# Mutating a nanobody against UPF0102 protein KGY41_08180

The starting design was a 117-residue nanobody set against UPF0102 protein KGY41_08180 from Desulfovermiculus, possibly a single domain of it. Everything said here about structures and binding comes from computational prediction, not measurement.

Target sequence: MVARHLRYGRFGEEMARAFLVSQGYEVVGLNWRCRYGELDLVCRTQQTVVFVEVKTRNTATLETPAEALTPRKQSKLIKSASLFLSQHKLWHVQSRFDLVSVYIQTHHCQVDHVPDAFSASHPVGRGHSHWQPW

Starting nanobody: QVQLQESGGGLVQPGGSLRLSCAASGFTFSDYFMRWYRQAPGEEREFVAFIKDDGSDTNYADSVKGRFTISRDNGKNTLYLQMNSLKPEDTAVYFCVANRLFSRRSWGQGTQVTVSS

Predicted complex (target, then binder):
Amino acid sequence: MVARHLRYGRFGEEMARAFLVSQGYEVVGLNWRCRYGELDLVCRTQQTVVFVEVKTRNTATLETPAEALTPRKQSKLIKSASLFLSQHKLWHVQSRFDLVSVYIQTHHCQVDHVPDAFSASHPVGRGHSHWQPW
Amino acid sequence: QVQLQESGGGLVQPGGSLRLSCAASGFTFSDYFMRWYRQAPGEEREFVAFIKDDGSDTNYADSVKGRFTISRDNGKNTLYLQMNSLKPEDTAVYFCVANRLFSRRSWGQGTQVTVSS
Repeated sequence: MVARHLRYGRFGEEMARAFLVSQGYEVVGLNWRCRYGELDLVCRTQQTVVFVEVKTRNTATLETPAEALTPRKQSKLIKSASLFLSQHKLWHVQSRFDLVSVYIQTHHCQVDHVPDAFSASHPVGRGHSHWQPW
Repeated sequence: QVQLQESGGGLVQPGGSLRLSCAASGFTFSDYFMRWYRQAPGEEREFVAFIKDDGSDTNYADSVKGRFTISRDNGKNTLYLQMNSLKPEDTAVYFCVANRLFSRRSWGQGTQVTVSS
């Protein structure tokens, strides 16, 4: 008996994974836990390791990347990703963080993908895209 | 602002050696991962070598293992590539590349290396 909010979260993560695979990403980690927190998805695309934070919503209200990825959240993600890179010996591979927002309504689902969702070199939210599975 | 300036390129005979340097400024060099890439005419850019920010880990393309050595001097804000046993297929423009973890890569202007008999 999975609680309703847990089933939405799991469904949102499954939709995010399906979307990323459809875009040519290879999933190499799923719900990877460590002492600093959890990495929702870890993907590979060509020469890049992509750490994906998944946000699941049941409303059409869009959230900016800055609202979804606070500085405190970023710090935990950086620590978790650094441990992942160390344990898998992937320091030499380029890395980035992406945000995937999944909006679930009764009769449709929308996936918003924000590549490179936080970085010291540019504004958050570059490369925004929309995807609907139904 | 990340500034990278390569030097040490030139013309060399097969079997010879060159040492490339990359002078860095505008950032805390010791916090940055460093790489060498190269690009031959009509080809895509190719990874050559990687060195971690503290120098504790390195990685090389198979084509250069045992011949090339990447190193860094964090006291002088300088990245190096020692290239030995050079071959004509090593002819390319060599680029210094820098990034912090999760930051975009910054590229130098490149220095030409030409290996010909």

Numbering runs sequentially along each chain, without an antibody scheme. The nanobody's Phe33, Phe50, Lys52 and Asn59 gathered around the target's Trp91–His92 loop, while Arg35 hydrogen-bonded to the His92 backbone. From CDR3, Phe102 nestled among target Phe51, Ile78, Ala81 and strand residues 95–97, and Arg105 bonded to target Gln94.

Mutations were always in the nanobody, each made on the best design so far, called the parent sequence.

## 1. Ser103 to Asn

Ser103, in CDR3, had no consistent contact with the target. The predicted effect of Asn on binding was favorable, and this variant became the parent sequence. The pose shifted, and Asn103 hydrogen-bonded to target Ser119 and Ser121, and through its backbone to Gln94. The longer amide probably reached polar partners that serine could not.

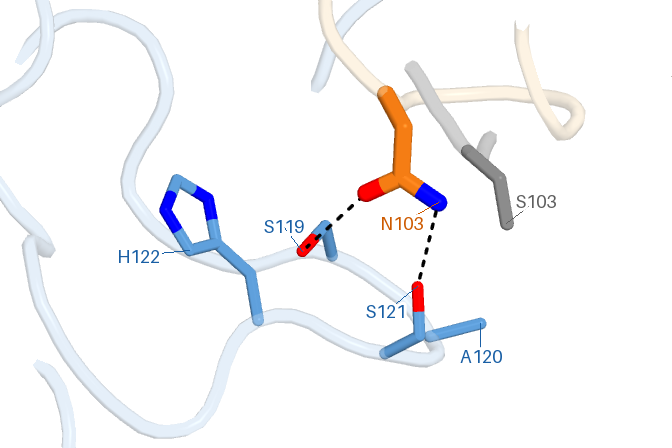
Ser103 to Asn near target Ser119, Ala120, Ser121 and His122, with the old side chain gray, the new one orange and target residues blue. The close-ups each come from a single predicted structure, whose polar contacts are dashed; the text goes by what most predictions agree on, which may be fewer bonds.

## 2. Asp57 to Leu and Arg100 to Trp

Asp57 in CDR2 rested against target Trp91, while Arg100 in CDR3 only grazed target Ala120. Carrying both mutations, the binder was predicted to interact far more weakly than the parent. No reliable pose emerged, and either swap of a charge for a hydrophobic group could have been responsible.

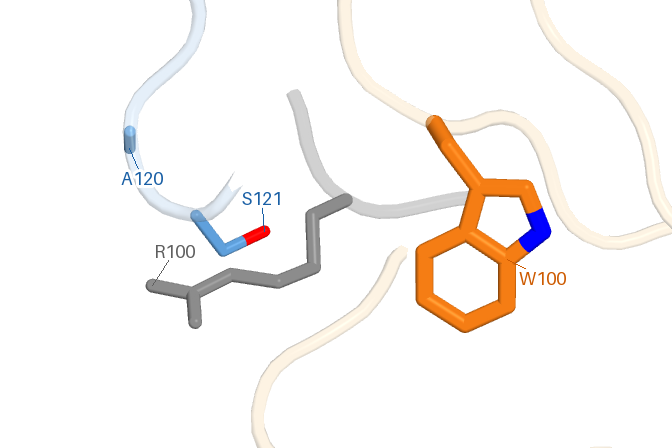
Arg100 to Trp, overlaid on the parent's pose, near target Ala120 and Ser121.

## 3. Phe50 to Val and Arg104 to Ser

Phe50 in CDR2 lay against target Trp91 and His92, and Arg104 in CDR3 just brushed target Gln132. The modelled complex appeared far less stable than the parent's, with no convincing placement. Losing the aromatic ring was a plausible cause, though the pairing left that unproven.

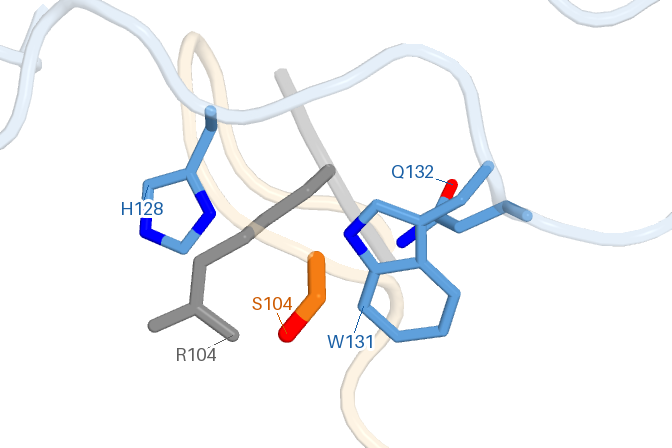
Arg104 to Ser, overlaid on the parent's pose, near target His128, Trp131 and Gln132.

## 4. Asn99 to His and Asn103 to Leu

In CDR3, Asn99 lightly touched target Gln94, while Asn103 bonded to Gln94, Ser119 and Ser121. This variant was predicted to grip much worse, and its position was uncertain. Leucine cannot form side-chain hydrogen bonds, but histidine may also have fitted poorly.

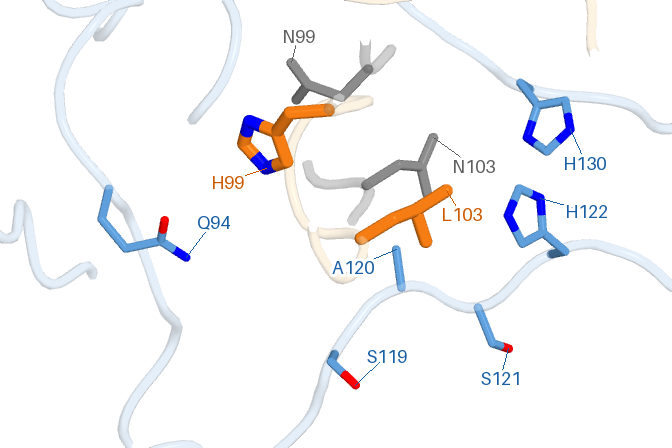
Asn99 to His and Asn103 to Leu, with target Gln94, Ser119 through His122, and His130.

## 5. Arg100 to Tyr

Arg100 sat at the edge of target Ala120. The computed effect of Tyr was strongly detrimental, leaving no dependable pose. So faint a contact did not explain the loss; arginine's charge or flexibility may have mattered to CDR3.

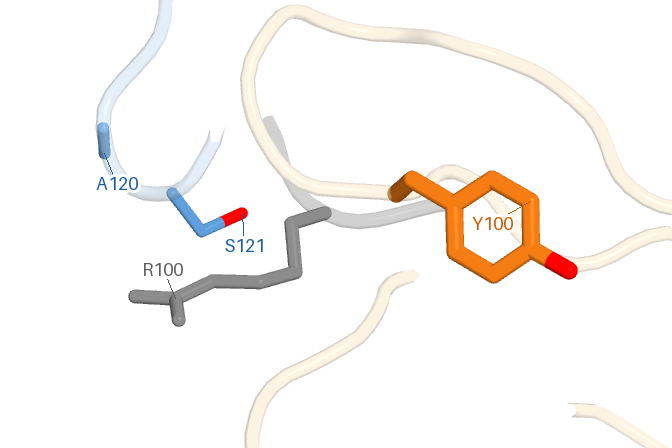
Arg100 to Tyr, overlaid on the parent's pose, near target Ala120 and Ser121.

## 6. Asn59 to Asp and Leu101 to Trp

Asn59 in CDR2 touched target His92, and Leu101 in CDR3 leaned on target Leu85 and Trp91. The predicted interaction was far weaker than the parent's, without a trustworthy pose. Either the new charge or the bulky indole could have disrupted it.

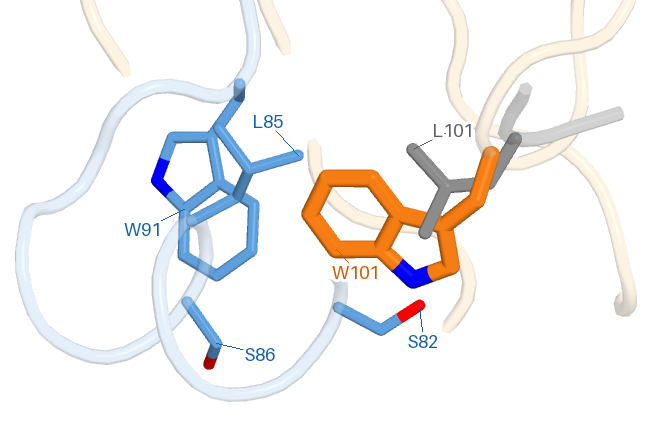
Leu101 to Trp with target Ser82, Leu85, Ser86 and Trp91.

## 7. Arg105 to Gln

Arg105 in CDR3 lay along target Gln94 and hydrogen-bonded to it. With Gln, the modelled complex appeared more stable, so this variant became the parent sequence.

Gln105 kept both interactions, suggesting that a neutral amide was sufficient. The pose shifted, bringing the binder's Asp31 against target Pro123, Leu101 against Val124 and Phe102 against Ala120. The gain may have come from that resettling.

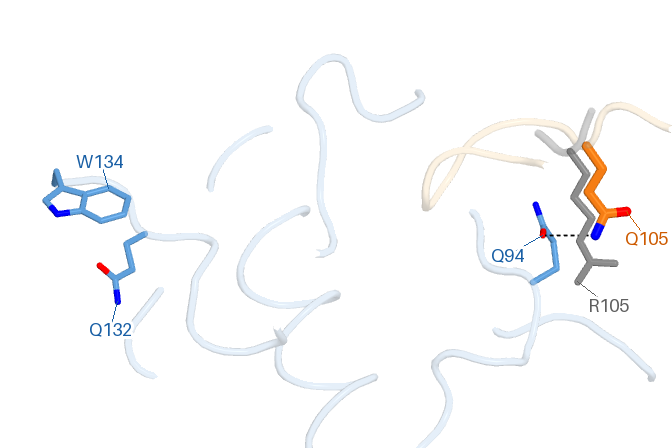
Arg105 to Gln with target Gln94, Gln132 and Trp134.

## 8. Asn99 to Trp

Asn99 now hydrogen-bonded to target Gln94. With Trp, the binder was expected to grip far worse and could not be placed reliably. A large ring probably suited this polar spot poorly, consistent with the earlier variant containing His99.

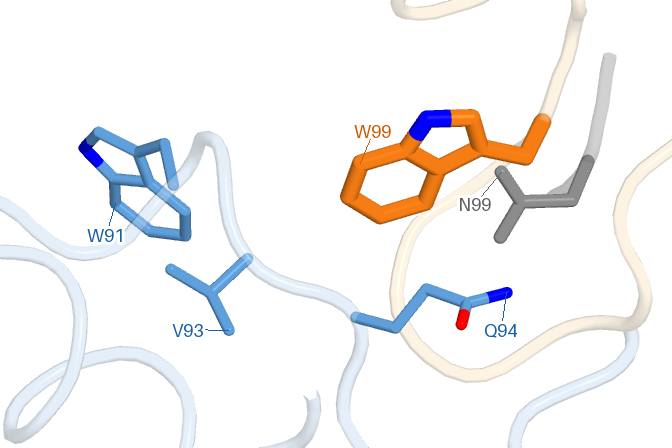
Asn99 to Trp with target Trp91, Val93 and Gln94.

## 9. Asp54 to Pro and Leu101 to Ile

Asp54 in CDR2 skimmed target Gly125, while Leu101 contacted target Trp91 and Val124. The pair's predicted effect was severely detrimental, and no clear pose remained. Proline might have distorted CDR2, or isoleucine's branching near the backbone might have crowded CDR3.

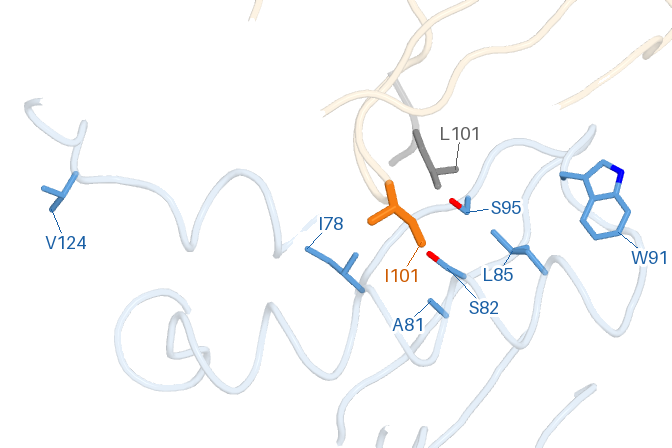
Leu101 to Ile with target Ile78, Ala81, Ser82, Leu85, Trp91, Ser95 and Val124.

## 10. Phe50 to Tyr

Phe50 still pressed against target Trp91 and His92. Carrying Tyr, the binder formed a much weaker predicted interaction, with no credible pose. Only a hydroxyl had been added, so the site may have lacked room or a bonding partner for it.

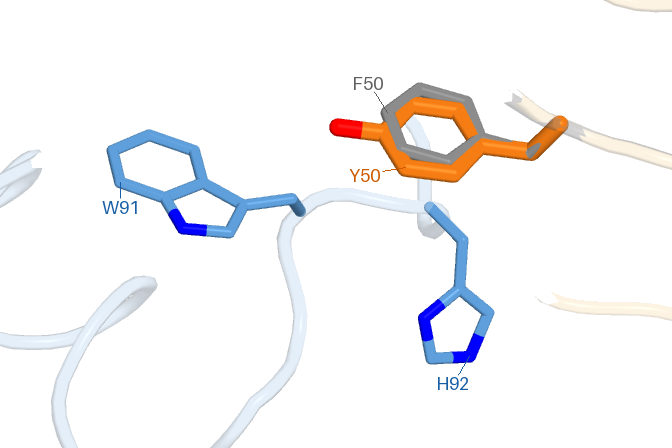
Phe50 to Tyr, overlaid on the parent's pose, near target Trp91 and His92.

## 11. Asn103 to Gly

In this parent, Asn103 bonded to target Gln94 through its backbone. With Gly, the modelled complex appeared less stable.

That bond survived, but the pose shifted. The binder's Arg35 gained a bond to target Gln94, and Phe102 reached Arg96 and Phe118. Meanwhile Asp31 lost target Pro123, and Leu101 lost Trp91 and Val124. Glycine's flexibility may have loosened a loop that asparagine helped to position.

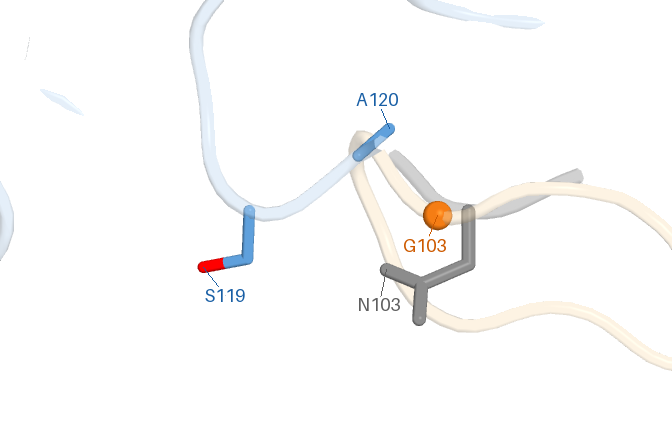
Asn103 to Gly with target Ser119 and Ala120.

## 12. Arg100 to His

Arg100 made only glancing contact with target Ser121 and Pro123. With His, the predicted grip was far worse and the placement unresolved. Every ring tried here had fared badly, hinting at a need for a flexible or positive side chain that the contacts did not reveal.

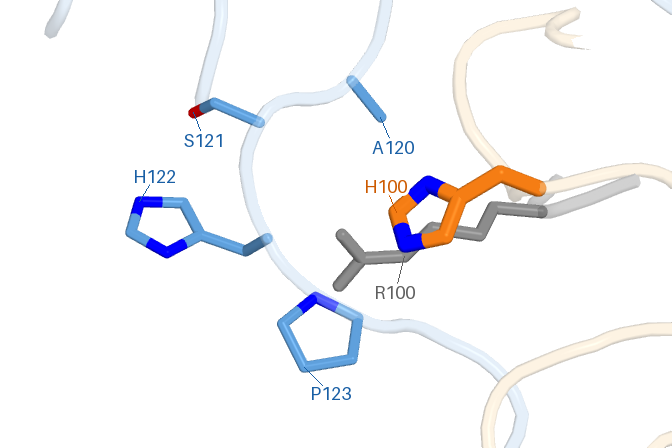
Arg100 to His, overlaid on the parent's pose, near target Ala120 through Pro123.

## 13. Lys52 to Arg

Lys52 in CDR2 lay against target Trp91. The predicted effect of Arg was about neutral, and the parent was kept. Arg52 preserved that contact, although the binder's Leu101 lost target Val124. Either long, positive side chain seemed able to rest on the indole.

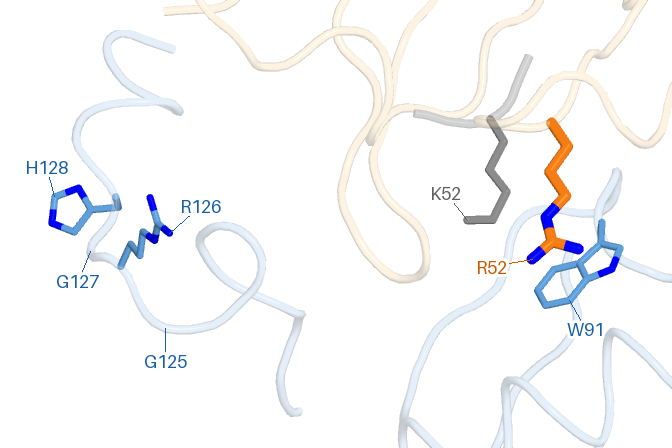
Lys52 to Arg with target Trp91 and Gly125 through His128.

## 14. Phe50 to Ile

Phe50 bridged target Trp91 and His92. With Ile, the computed interaction was far weaker than the parent's, and no pose was convincing. Taken with the Val and Tyr variants, this suggested that the site wanted a flat ring without a polar tip.

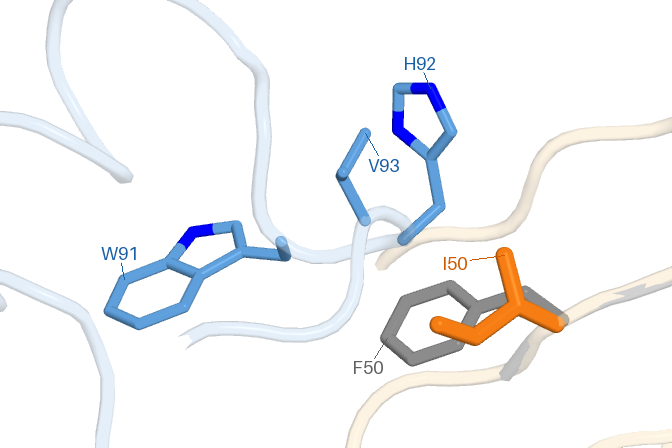
Phe50 to Ile, overlaid on the parent's pose, near target Trp91, His92 and Val93.

## 15. Leu101 to Trp

Leu101 touched target Trp91 and Val124. With Trp as the sole mutation, the modelled complex appeared much less stable and lacked a dependable pose. The indole was probably too large, which may also have hurt variant 6.

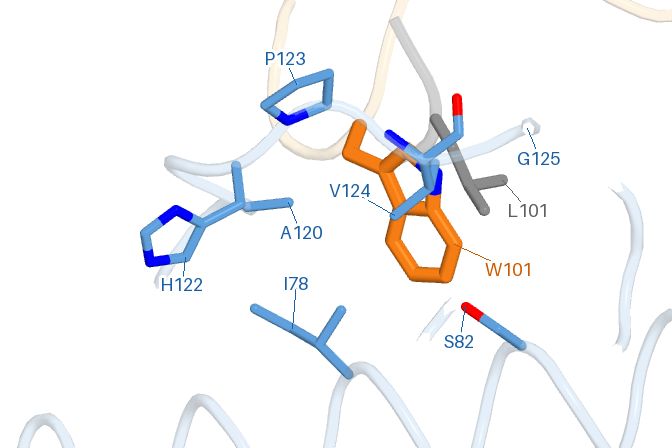
Leu101 to Trp with target Ile78, Ser82, Ala120 and His122 through Gly125.

## 16. Asp53 to His and Leu101 to Pro

Asp53 in CDR2 hovered at the edge of target Val124, Gly125 and Arg126, while Leu101 contacted target Trp91 and Val124. With both mutations, the binder was predicted to grip better, and this variant became the parent sequence.

His53 hydrogen-bonded to target Gln132, and His53, Pro101 and Phe33 all settled against target Trp134. The binder's Arg35 gained a bond to the target's Trp91 backbone, and framework Phe47 met His92. Asp31 lost target Pro123, and Lys52 lost Trp91.

The two new rings plausibly helped cradle the target's terminal tryptophan, and proline may have stiffened CDR3. Neither mutation was tested alone, so the credit belonged to the pair.

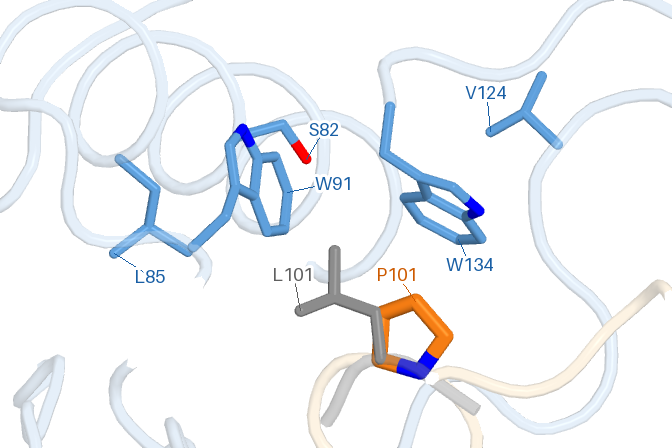
Leu101 to Pro with target Ser82, Leu85, Trp91, Val124 and Trp134.

## 17. Phe33 to His

Phe33 in CDR1 now touched both target Trp91 and Trp134. The predicted effect of His was strongly detrimental, with no reliable placement. A smaller, more polar ring was probably a poor partner for the tryptophans.

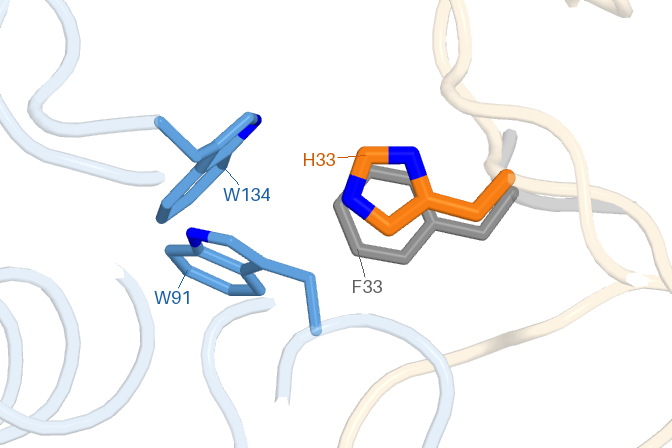
Phe33 to His, overlaid on the parent's pose, near target Trp91 and Trp134.

## 18. Arg35 to Phe

Arg35 in CDR1 hydrogen-bonded to target Gln94 and to the backbone of Trp91 and His92. Carrying Phe, the binder formed a weaker predicted interaction than the parent. Phe35 lay against target His92, while Pro101 gained contact with target Trp91 and Phe102 lost it. Nonpolar contact apparently could not replace arginine's hydrogen bonds.

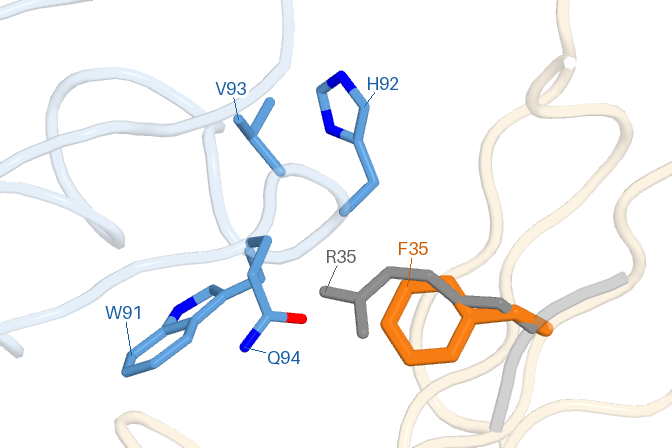
Arg35 to Phe with target Trp91, His92, Val93 and Gln94.

## What the predictions favor

The best design was variant 16, combining Asp53 to His, Leu101 to Pro, Ser103 to Asn and Arg105 to Gln. It was predicted to bind far better than the starting nanobody, with a confidently modelled interface.

Final nanobody: QVQLQESGGGLVQPGGSLRLSCAASGFTFSDYFMRWYRQAPGEEREFVAFIKHDGSDTNYADSVKGRFTISRDNGKNTLYLQMNSLKPEDTAVYFCVANRPFNRQSWGQGTQVTVSS

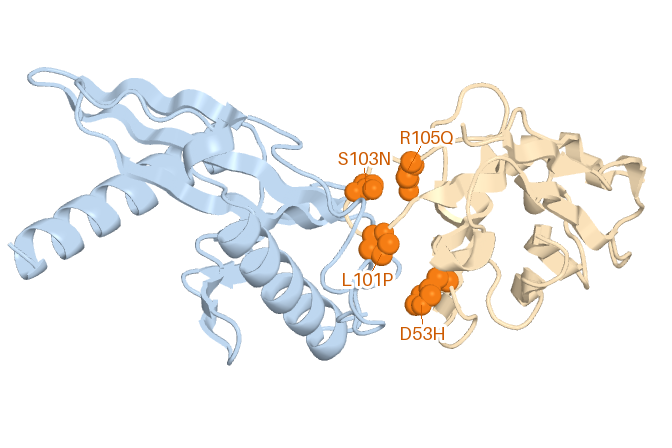
The final complex, with the target pale blue, the binder pale orange and side chains that differ from the start as orange spheres.

The predictions favored nonpolar rings around the target's Trp91, His92 and Trp134, supplied by the binder's Phe33 and Phe50, with His53 and Pro101 together at Trp134. Phe102, never mutated, filled a largely hydrophobic pocket including target Phe51, Ala81, Leu85 and Phe97.

Target Gln94 and the neighboring backbone called for hydrogen-bonding partners, provided by Arg35, Asn99, Gln105 and the backbone of Asn103. In the final model, Asn103 also bonded to the target's Ala120 backbone, and Arg104 formed a salt bridge with target Asp116.

On the binder, the predictions argued against replacing Phe50, adding polarity at 33, trading Arg35 for a hydrophobic ring, or putting glycine at 103. They also disfavored tryptophan at 99 or 101 and aromatic rings at 100, where arginine was best retained despite its minimal contact.